# Changing an antibody against ZapA, round by round

The target is the cell division protein ZapA from Candidatus Kinetoplastibacterium: MKQIDVSILGRDYSLVCSESEKDNLISAVSYVNDLASQIQEKSKSYTNERVAVMVALQIAGELMGTKISDKSSIIEGVSIGEIREKIDSISLRIESILKK

The starting binder is an antibody Fv: VH: EVQLVESGGGLVQPGGSLRLSCAASGFTFSKYSMSWVRQAPGKGLEWVATIYSGIDKTYYLDSVKGRFTISRDSSKNTLYLQMNSLRAEDTAVYYCAPIGLSYENYWGQGTLVTVSS VL: DIQMTQSPSSLSASVGDRVTITCKASQNIYTRLAWYQQKPGKAPKTLIYLAKFLATGVPSRFSGSGSGTDFTLTISSLQPEDFATYFCLQALRAPLTFGQGTKVEIK

In silico complex, binder last:
Amino acid sequence: MKQIDVSILGRDYSLVCSESEKDNLISAVSYVNDLASQIQEKSKSYTNERVAVMVALQIAGELMGTKISDKSSIIEGVSIGEIREKIDSISLRIESILKK
Amino acid sequence: EVQLVESGGGLVQPGGSLRLSCAASGFTFSKYSMSWVRQAPGKGLEWVATIYSGIDKTYYLDSVKGRFTISRDSSKNTLYLQMNSLRAEDTAVYYCAPIGLSYENYWGQGTLVTVSS
Amino acid sequence: DIQMTQSPSSLSASVGDRVTITCKASQNIYTRLAWYQQKPGKAPKTLIYLAKFLATGVPSRFSGSGSGTDFTLTISSLQPEDFATYFCLQALRAPLTFGQGTKVEIK
Repeated sequence: MKQIDVSILGRDYSLVCSESEKDNLISAVSYVNDLASQIQEKSKSYTNERVAVMVALQIAGELMGTKISDKSSIIEGVSIGEIREKIDSISLRIESILKK
Repeated sequence: EVQLVESGGGLVQPGGSLRLSCAASGFTFSKYSMSWVRQAPGKGLEWVATIYSGIDKTYYLDSVKGRFTISRDSSKNTLYLQMNSLRAEDTAVYYCAPIGLSYENYWGQGTLVTVSS
Repeated sequence: DIQMTQSPSSLSASVGDRVTITCKASQNIYTRLAWYQQKPGKAPKTLIYLAKFLATGVPSRFSGSGSGTDFTLTISSLQPEDFATYFCLQALRAPLTFGQGTKVEIK
């Protein structure tokens, strides 16, 4: 078992994994940090909790939206910008729900 | 805007050493994973080393392990590549870039390293 | 290590043609793939990140698709300034690996 110390959104975590899974875990942490940095640059007023939710939704949207986007690529010439706008629209709807 | 400027390249004999620098402006350097990528004359792109954000971890191309060290100085917003025991096959243009993890679309213009006896 | 196989190695096409370049990963890289453009004597330029998102300033005629192991870069209507070599990169984990490149020549 291998302990890996990481920082995500200003907090420290000690994660444990098998030696064979170490490189995958490091890649996953880097991916989360990359997405978090992108979201923070675009929305500097977001709290860390909100950034974390947006990261989770962007990853989930890529998992499910990638499969939907691949099939909806029947729409010839649809730009990645249009796909990004759809993701942003989902984010805005989620924001309205989270306002309480 | 983001700017990356590589420096420190030059002509060196086999077995010699060079230290490459990459000065960044327009973003907080330490929040992003940074990489060195090289290109030998007439060849494709080859990844050399990465230092990951949020993790105290560096990774290297097998052929440069033990000879090259990637590092950064957050106070100077600068990435480094220390290259020791240089070989002729290390001859290339060296680029720094936030590749592989991101939306950053800037590359520096590169710095040429020539290793020749 | 993750191998990236890019095809074709080169192609010639006319202005206005639809051009497709493919990249295959030797194992699942999810959407952790980027595309780069490089013109002779110049530094690479980021075109696509996370398989499908355009980098800043990239024209909408460029698009990326795919996930898992099979990825595609498409230029919907080739322009004279698109003469370049294109590289894919797997960004899932180190060692990061580039495809060998595709040289696009305009007739």

Numbering runs sequentially along each chain. Binder residues are labelled heavy or light; all others belong to the target.

The site centers on a helix running from K22 to K42, flanked by a strand at I4 to S7 and a patch around E62 and G65. Nothing here is measured: every structure and outcome is computed. Each round modifies the incumbent, the best design so far.

## Round 1: heavy Y to R at position 32, Y to P at 103; light F to S at 53

Heavy Y32 rests against S37 and E41, hydrogen-bonding to the latter. Heavy Y103 leans on Q38, and light F53 grazes I80. What does removing these three rings do?

Prediction: Affinity is about unchanged, and the starting design remains the incumbent. Heavy R32 forms a salt bridge with E41, heavy P103 still meets Q38, and light S53 has no lasting contact. The charge pair may replace what the tyrosine provided.

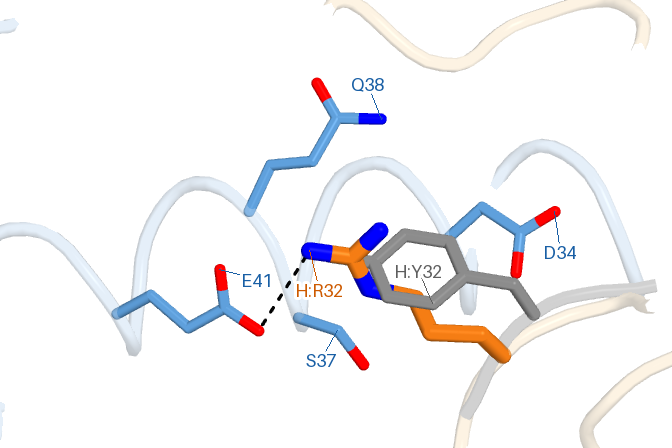
Heavy Y to R at position 32 near target D34, S37, Q38 and E41, with the old side chain gray, the new orange and the target blue. Each close-up shows one of several predicted models, with close polar atoms joined by dashes; the text goes by what most predictions agree on, which may be fewer bonds.

## Round 2: heavy S to R at position 53, G to K at 54, Y to F at 103

Heavy S53 brushes N33, heavy G54 hydrogen-bonds to S7 backbone to backbone, and heavy Y103 contacts Q38. How do two added positive charges and one less hydroxyl fare?

Prediction: The variant comes out behind, with no reliable binding arrangement. Long side chains may crowd the close approach to the target's strand.

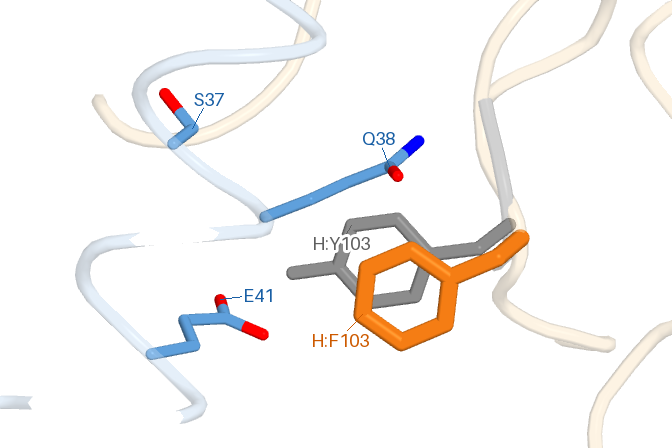
Heavy Y to F at position 103, overlaid on the earlier pose, with target S37, Q38 and E41.

## Round 3: heavy G to H at position 54, L to E at 101

Heavy G54 pairs with S7, while heavy L101 lies against D34. What follows from a ring at one and an acid at the other?

Prediction: Affinity is lower, and the binder's placement is uncertain. Histidine may obstruct the backbone pairing, glutamate may repel D34, or both.

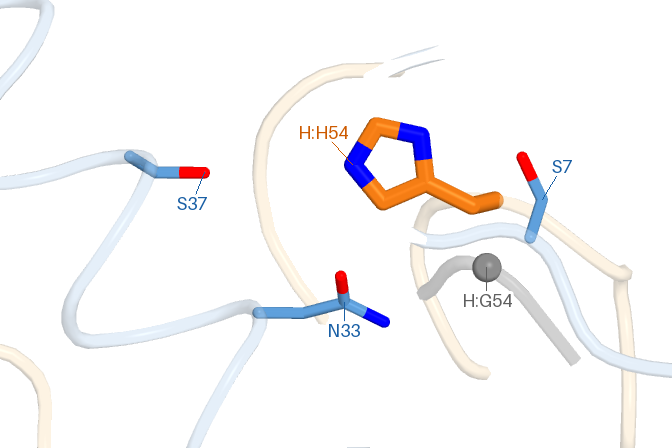
Heavy G to H at position 54, overlaid on the earlier pose, with target S7, N33 and S37.

## Round 4: heavy L to Y at position 101, Y to F at 103

Heavy L101 and Y103 contact D34 and Q38, respectively. Does this aromatic pair suit the helix?

Prediction: The pair is computed to be neutral and is not kept. Heavy Y101 meets Y31, heavy F103 reaches Q38 and K42, and both backbones hydrogen-bond to Q38. Since phenylalanine is tolerated here, round 2's loss more likely came from heavy positions 53 and 54.

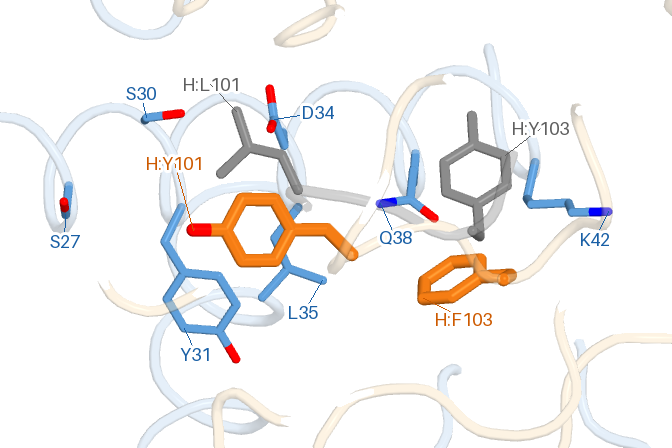
Heavy L to Y at position 101 and Y to F at 103, with target residues including Y31, D34, Q38 and K42.

## Round 5: heavy Y to L at position 52, S to F at 53, L to N at 101; light L to I at 92

Heavy Y52 covers I26 and S30, heavy S53 skims N33, and heavy L101 meets D34. Light L92's backbone hydrogen-bonds to S27. How does the helix receive these new shapes?

Prediction: The design falls behind, and no dependable pose emerges. Lost aromatic packing or crowding at heavy position 53 could be responsible, but the four changes cannot be separated.

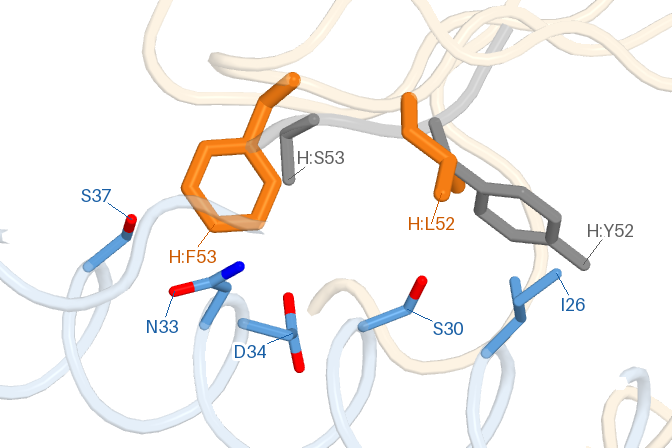
Heavy Y to L at position 52 and S to F at 53, overlaid on the earlier pose, with target I26, S30, N33, D34 and S37.

## Round 6: heavy Y to R at position 32, Y to W at 59

Heavy Y32 contacts S37 and E41; heavy Y59 hydrogen-bonds to D23 and rests on I26. What happens when both tyrosines go?

Prediction: The variant draws level, leaving the incumbent in place. Heavy R32 again pairs with E41 and lies along S37 and Q38. Heavy W59 only grazes D23 and I26, so the hydroxyl's bond is either dispensable or compensated.

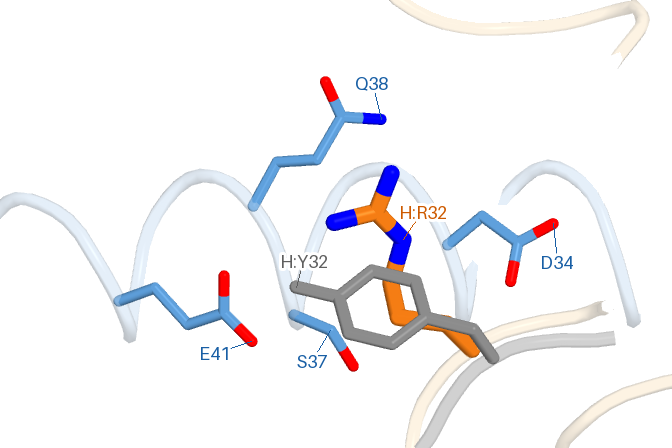
Heavy Y to R at position 32, with target D34, S37, Q38 and E41.

## Round 7: heavy F to V at position 29; light L to Y at 96

Neither heavy F29 nor light L96 contacts the target consistently. Does changing them matter?

Prediction: The design comes out ahead and becomes the incumbent. Neither new residue makes steady contact, and heavy Y103 loosens from Q38. The contacts leave this gain unexplained; altered loop support is one possibility.

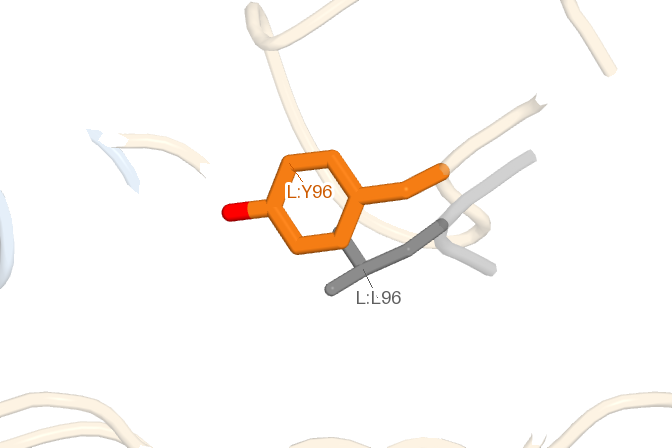
Light L to Y at position 96, with no target residue near enough to draw.

## Round 8: heavy I to S at position 55, K to L at 57, Y to D at 103; light L to P at 50

Heavy I55 nestles against V6, I26 and V29. Heavy K57 touches I26 near the likewise positive K22. Heavy Y103 skims Q38, and light L50 now meets E62. Where does the balance fall?

Prediction: Affinity is higher, and all four changes carry forward. Heavy L57 keeps the I26 contact without the charge, plausibly relieving repulsion. Heavy S55 grazes D5, V6 and I26, heavy D103 brushes K42, and light P50 stays on E62. Heavy Y52 gains S27 and heavy L101 gains Q38. No single change can claim the credit.

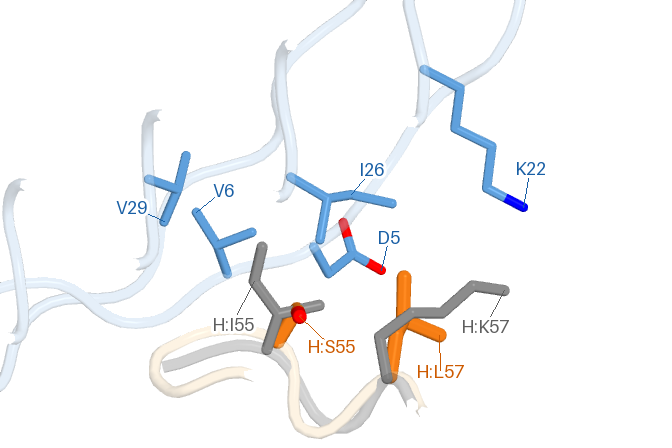
Heavy I to S at position 55 and K to L at 57, with target D5, V6, K22, I26 and V29.

## Round 9: heavy Y to R at position 59, S to T at 102; light K to E at 52, R to K at 93

Hydrogen bonds link heavy Y59 to D23, heavy S102 to Q38 and Q58, light K52 to G65's backbone, and light R93 to N24. What does reworking these polar partners bring?

Prediction: The combination is computed to be unfavorable and is dropped. Heavy R59 forms a salt bridge with D23 but sits near K22. Heavy T102 gains Y31 and L35 while losing Q58. Light E52 and K93 lose their predecessors' hydrogen bonds, and heavy S33 loses one to D34. Repulsion and broken bonds may outweigh the new contacts.

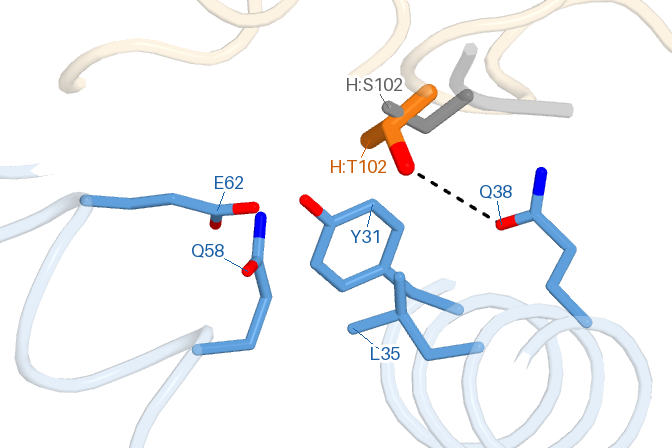
Heavy S to T at position 102, with target Y31, L35, Q38, Q58 and E62.

## Round 10: heavy S to N at position 102; light P to M at 50

Heavy S102 bonds to Q38 and Q58, and light P50 sits against E62. What do longer side chains offer?

Prediction: Affinity holds steady, so the incumbent stays. Heavy N102 bonds to Q38 and touches L35, while light M50 retains E62. Light L54 gains a backbone bond to K67, but heavy Y32 and light K52 each lose a hydrogen bond. These exchanges may cancel.

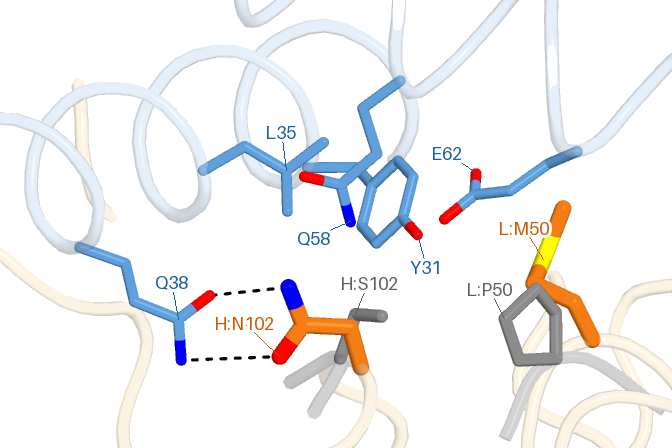
Heavy S to N at position 102 and light P to M at 50, with target Y31, L35, Q38, Q58 and E62.

## Round 11: heavy S to I at position 55; light R to M at 32, K to S at 52, Y to L at 96

Heavy S55 skims D5, V6 and I26. Light R32 bonds to Y31 and forms a salt bridge with E62, light K52 bonds to G65, and light Y96 brushes S27. How does a more hydrophobic surface compare?

Prediction: It comes out behind. The binder shifts, and heavy I55 contacts I4, V6, I26 and V29. Light M32 keeps only its packing against Y31, while light S52 and L96 make no lasting contact. The lost polar interactions may cost more than the added packing returns.

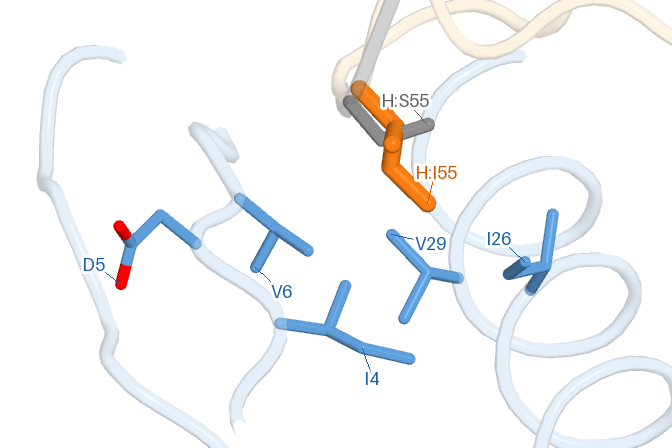
Heavy S to I at position 55, with target I4, D5, V6, I26 and V29.

## Round 12: heavy I to L at position 99, G to L at 100; light P to M at 50

Heavy I99 has no steady contact, heavy G100 grazes Y31, and light P50 meets E62. What is the effect of more bulk here?

Prediction: The trio is computed to be favorable, giving a new incumbent. The pose moves: heavy L100 settles on S30, light M50 spans Y31 and E62, and heavy L99 stays out of contact. Heavy S55 gains V6, heavy L101 gains L35, and light Y96 bonds to S27, though heavy Y52 and S53 each lose a contact. Better filling along the helix may explain the gain. Methionine brought no net benefit alongside heavy N102, so the leucines probably contribute.

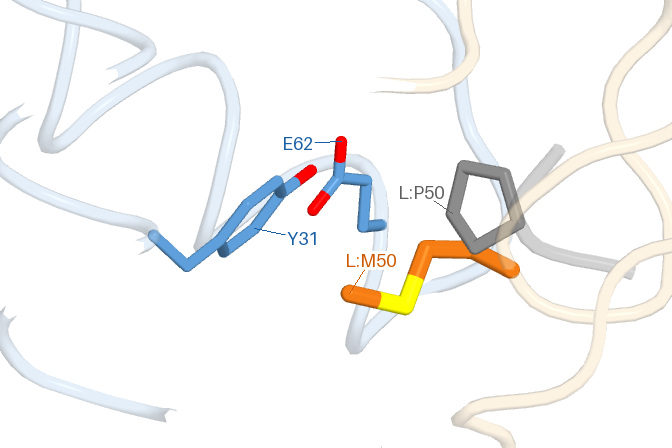
Light P to M at position 50, with target Y31 and E62.

## Round 13: heavy Y to T at position 32, G to F at 54, L to I at 57; light A to L at 94

Heavy Y32 now spans D34, S37, Q38 and E41, and heavy G54 pairs with S7. Heavy L57 rests on I26, while light A94 skims D23 and S27. How does this redistribution of bulk fare?

Prediction: Affinity is far lower, with no trustworthy pose. Threonine probably lacks the reach of tyrosine or arginine, and phenylalanine may block the approach to S7.

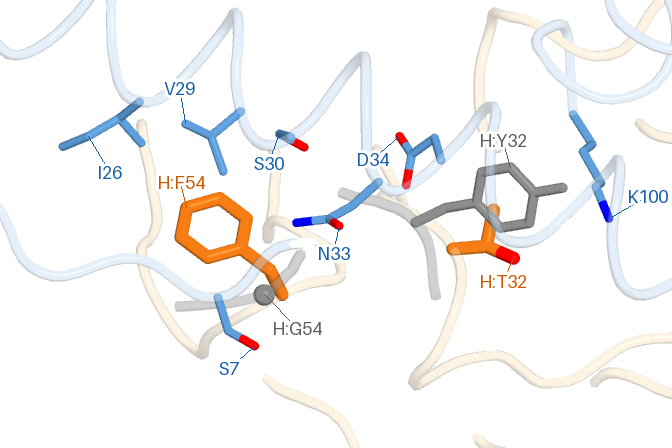
Heavy G to F at position 54 and Y to T at 32, with target residues including S7, S30, N33 and D34.

## Round 14: heavy S to E at position 33, S to Y at 53; light Y to F at 49

Heavy S33 hydrogen-bonds to D34, heavy S53 to N33 and D34, and light Y49 brushes E62. What do these substitutions do around D34?

Prediction: The variant lands far behind, its placement unresolved. Glutamate would confront D34 with like charge, and tyrosine may not fit where serine did.

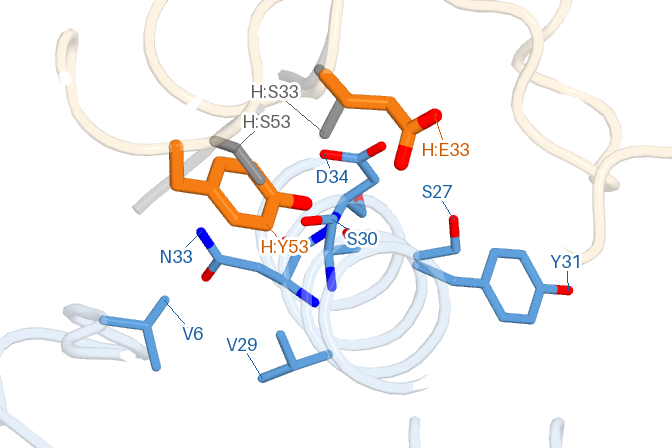
Heavy S to Y at position 53 and S to E at 33, overlaid on the earlier pose, with target residues including S30, N33 and D34.

## Round 15: heavy S to K at position 33, Y to H at 52

Heavy S33 bonds to D34 through backbone and side chain, and heavy Y52 covers I26 and S30. How do lysine and histidine compare?

Prediction: They are computed to be strongly unfavorable, and no convincing pose forms. With both charges at heavy position 33 appearing in poor variants, size may be the obstacle, although histidine could also weaken packing against I26.

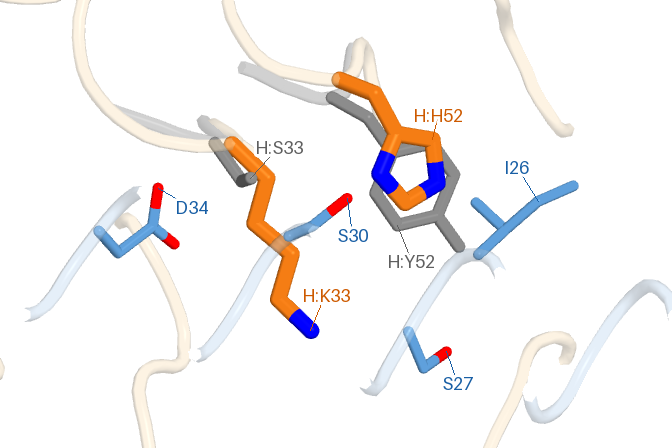
Heavy Y to H at position 52 and S to K at 33, overlaid on the earlier pose, with target I26, S27, S30 and D34.

## The resulting design

The best design, from round 12, also carries the changes from rounds 7 and 8. Its predicted affinity is far higher than the start's, and its interface is confidently modelled.

Its sequence is: VH: EVQLVESGGGLVQPGGSLRLSCAASGFTVSKYSMSWVRQAPGKGLEWVATIYSGSDLTYYLDSVKGRFTISRDSSKNTLYLQMNSLRAEDTAVYYCAPLLLSDENYWGQGTLVTVSS VL: DIQMTQSPSSLSASVGDRVTITCKASQNIYTRLAWYQQKPGKAPKTLIYMAKFLATGVPSRFSGSGSGTDFTLTISSLQPEDFATYFCLQALRAPYTFGQGTKVEIK

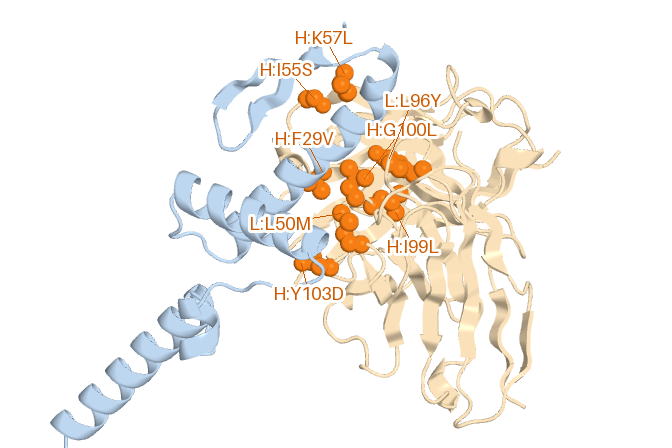
The final complex, with the target pale blue, the binder pale orange and side chains differing from the start as orange spheres.

## What ZapA wants from a binder

The predictions favor small residues at the closest approaches: heavy S33 and S53 hydrogen-bonding to D34, and heavy G54 pairing with S7. Every variant enlarging one of these comes out behind, though always with other changes present.

Along the helix, they favor hydrophobic or aromatic cover: heavy Y52 and L57 on I26, heavy L100 on S30, heavy L101 across D34, L35 and Q38, and light M50 on Y31. Heavy position 32 appears to need a long side chain that reaches E41 with a polar tip.

Polar partners complete the modelled interface: heavy Y59 with D23, light R93 with N24, light Y96 with S27, heavy D103 with Q38, and heavy E104 with K42. The predictions lean against positive charge near K22, acids facing D34, and trading away light R32 and K52 for more hydrophobic packing.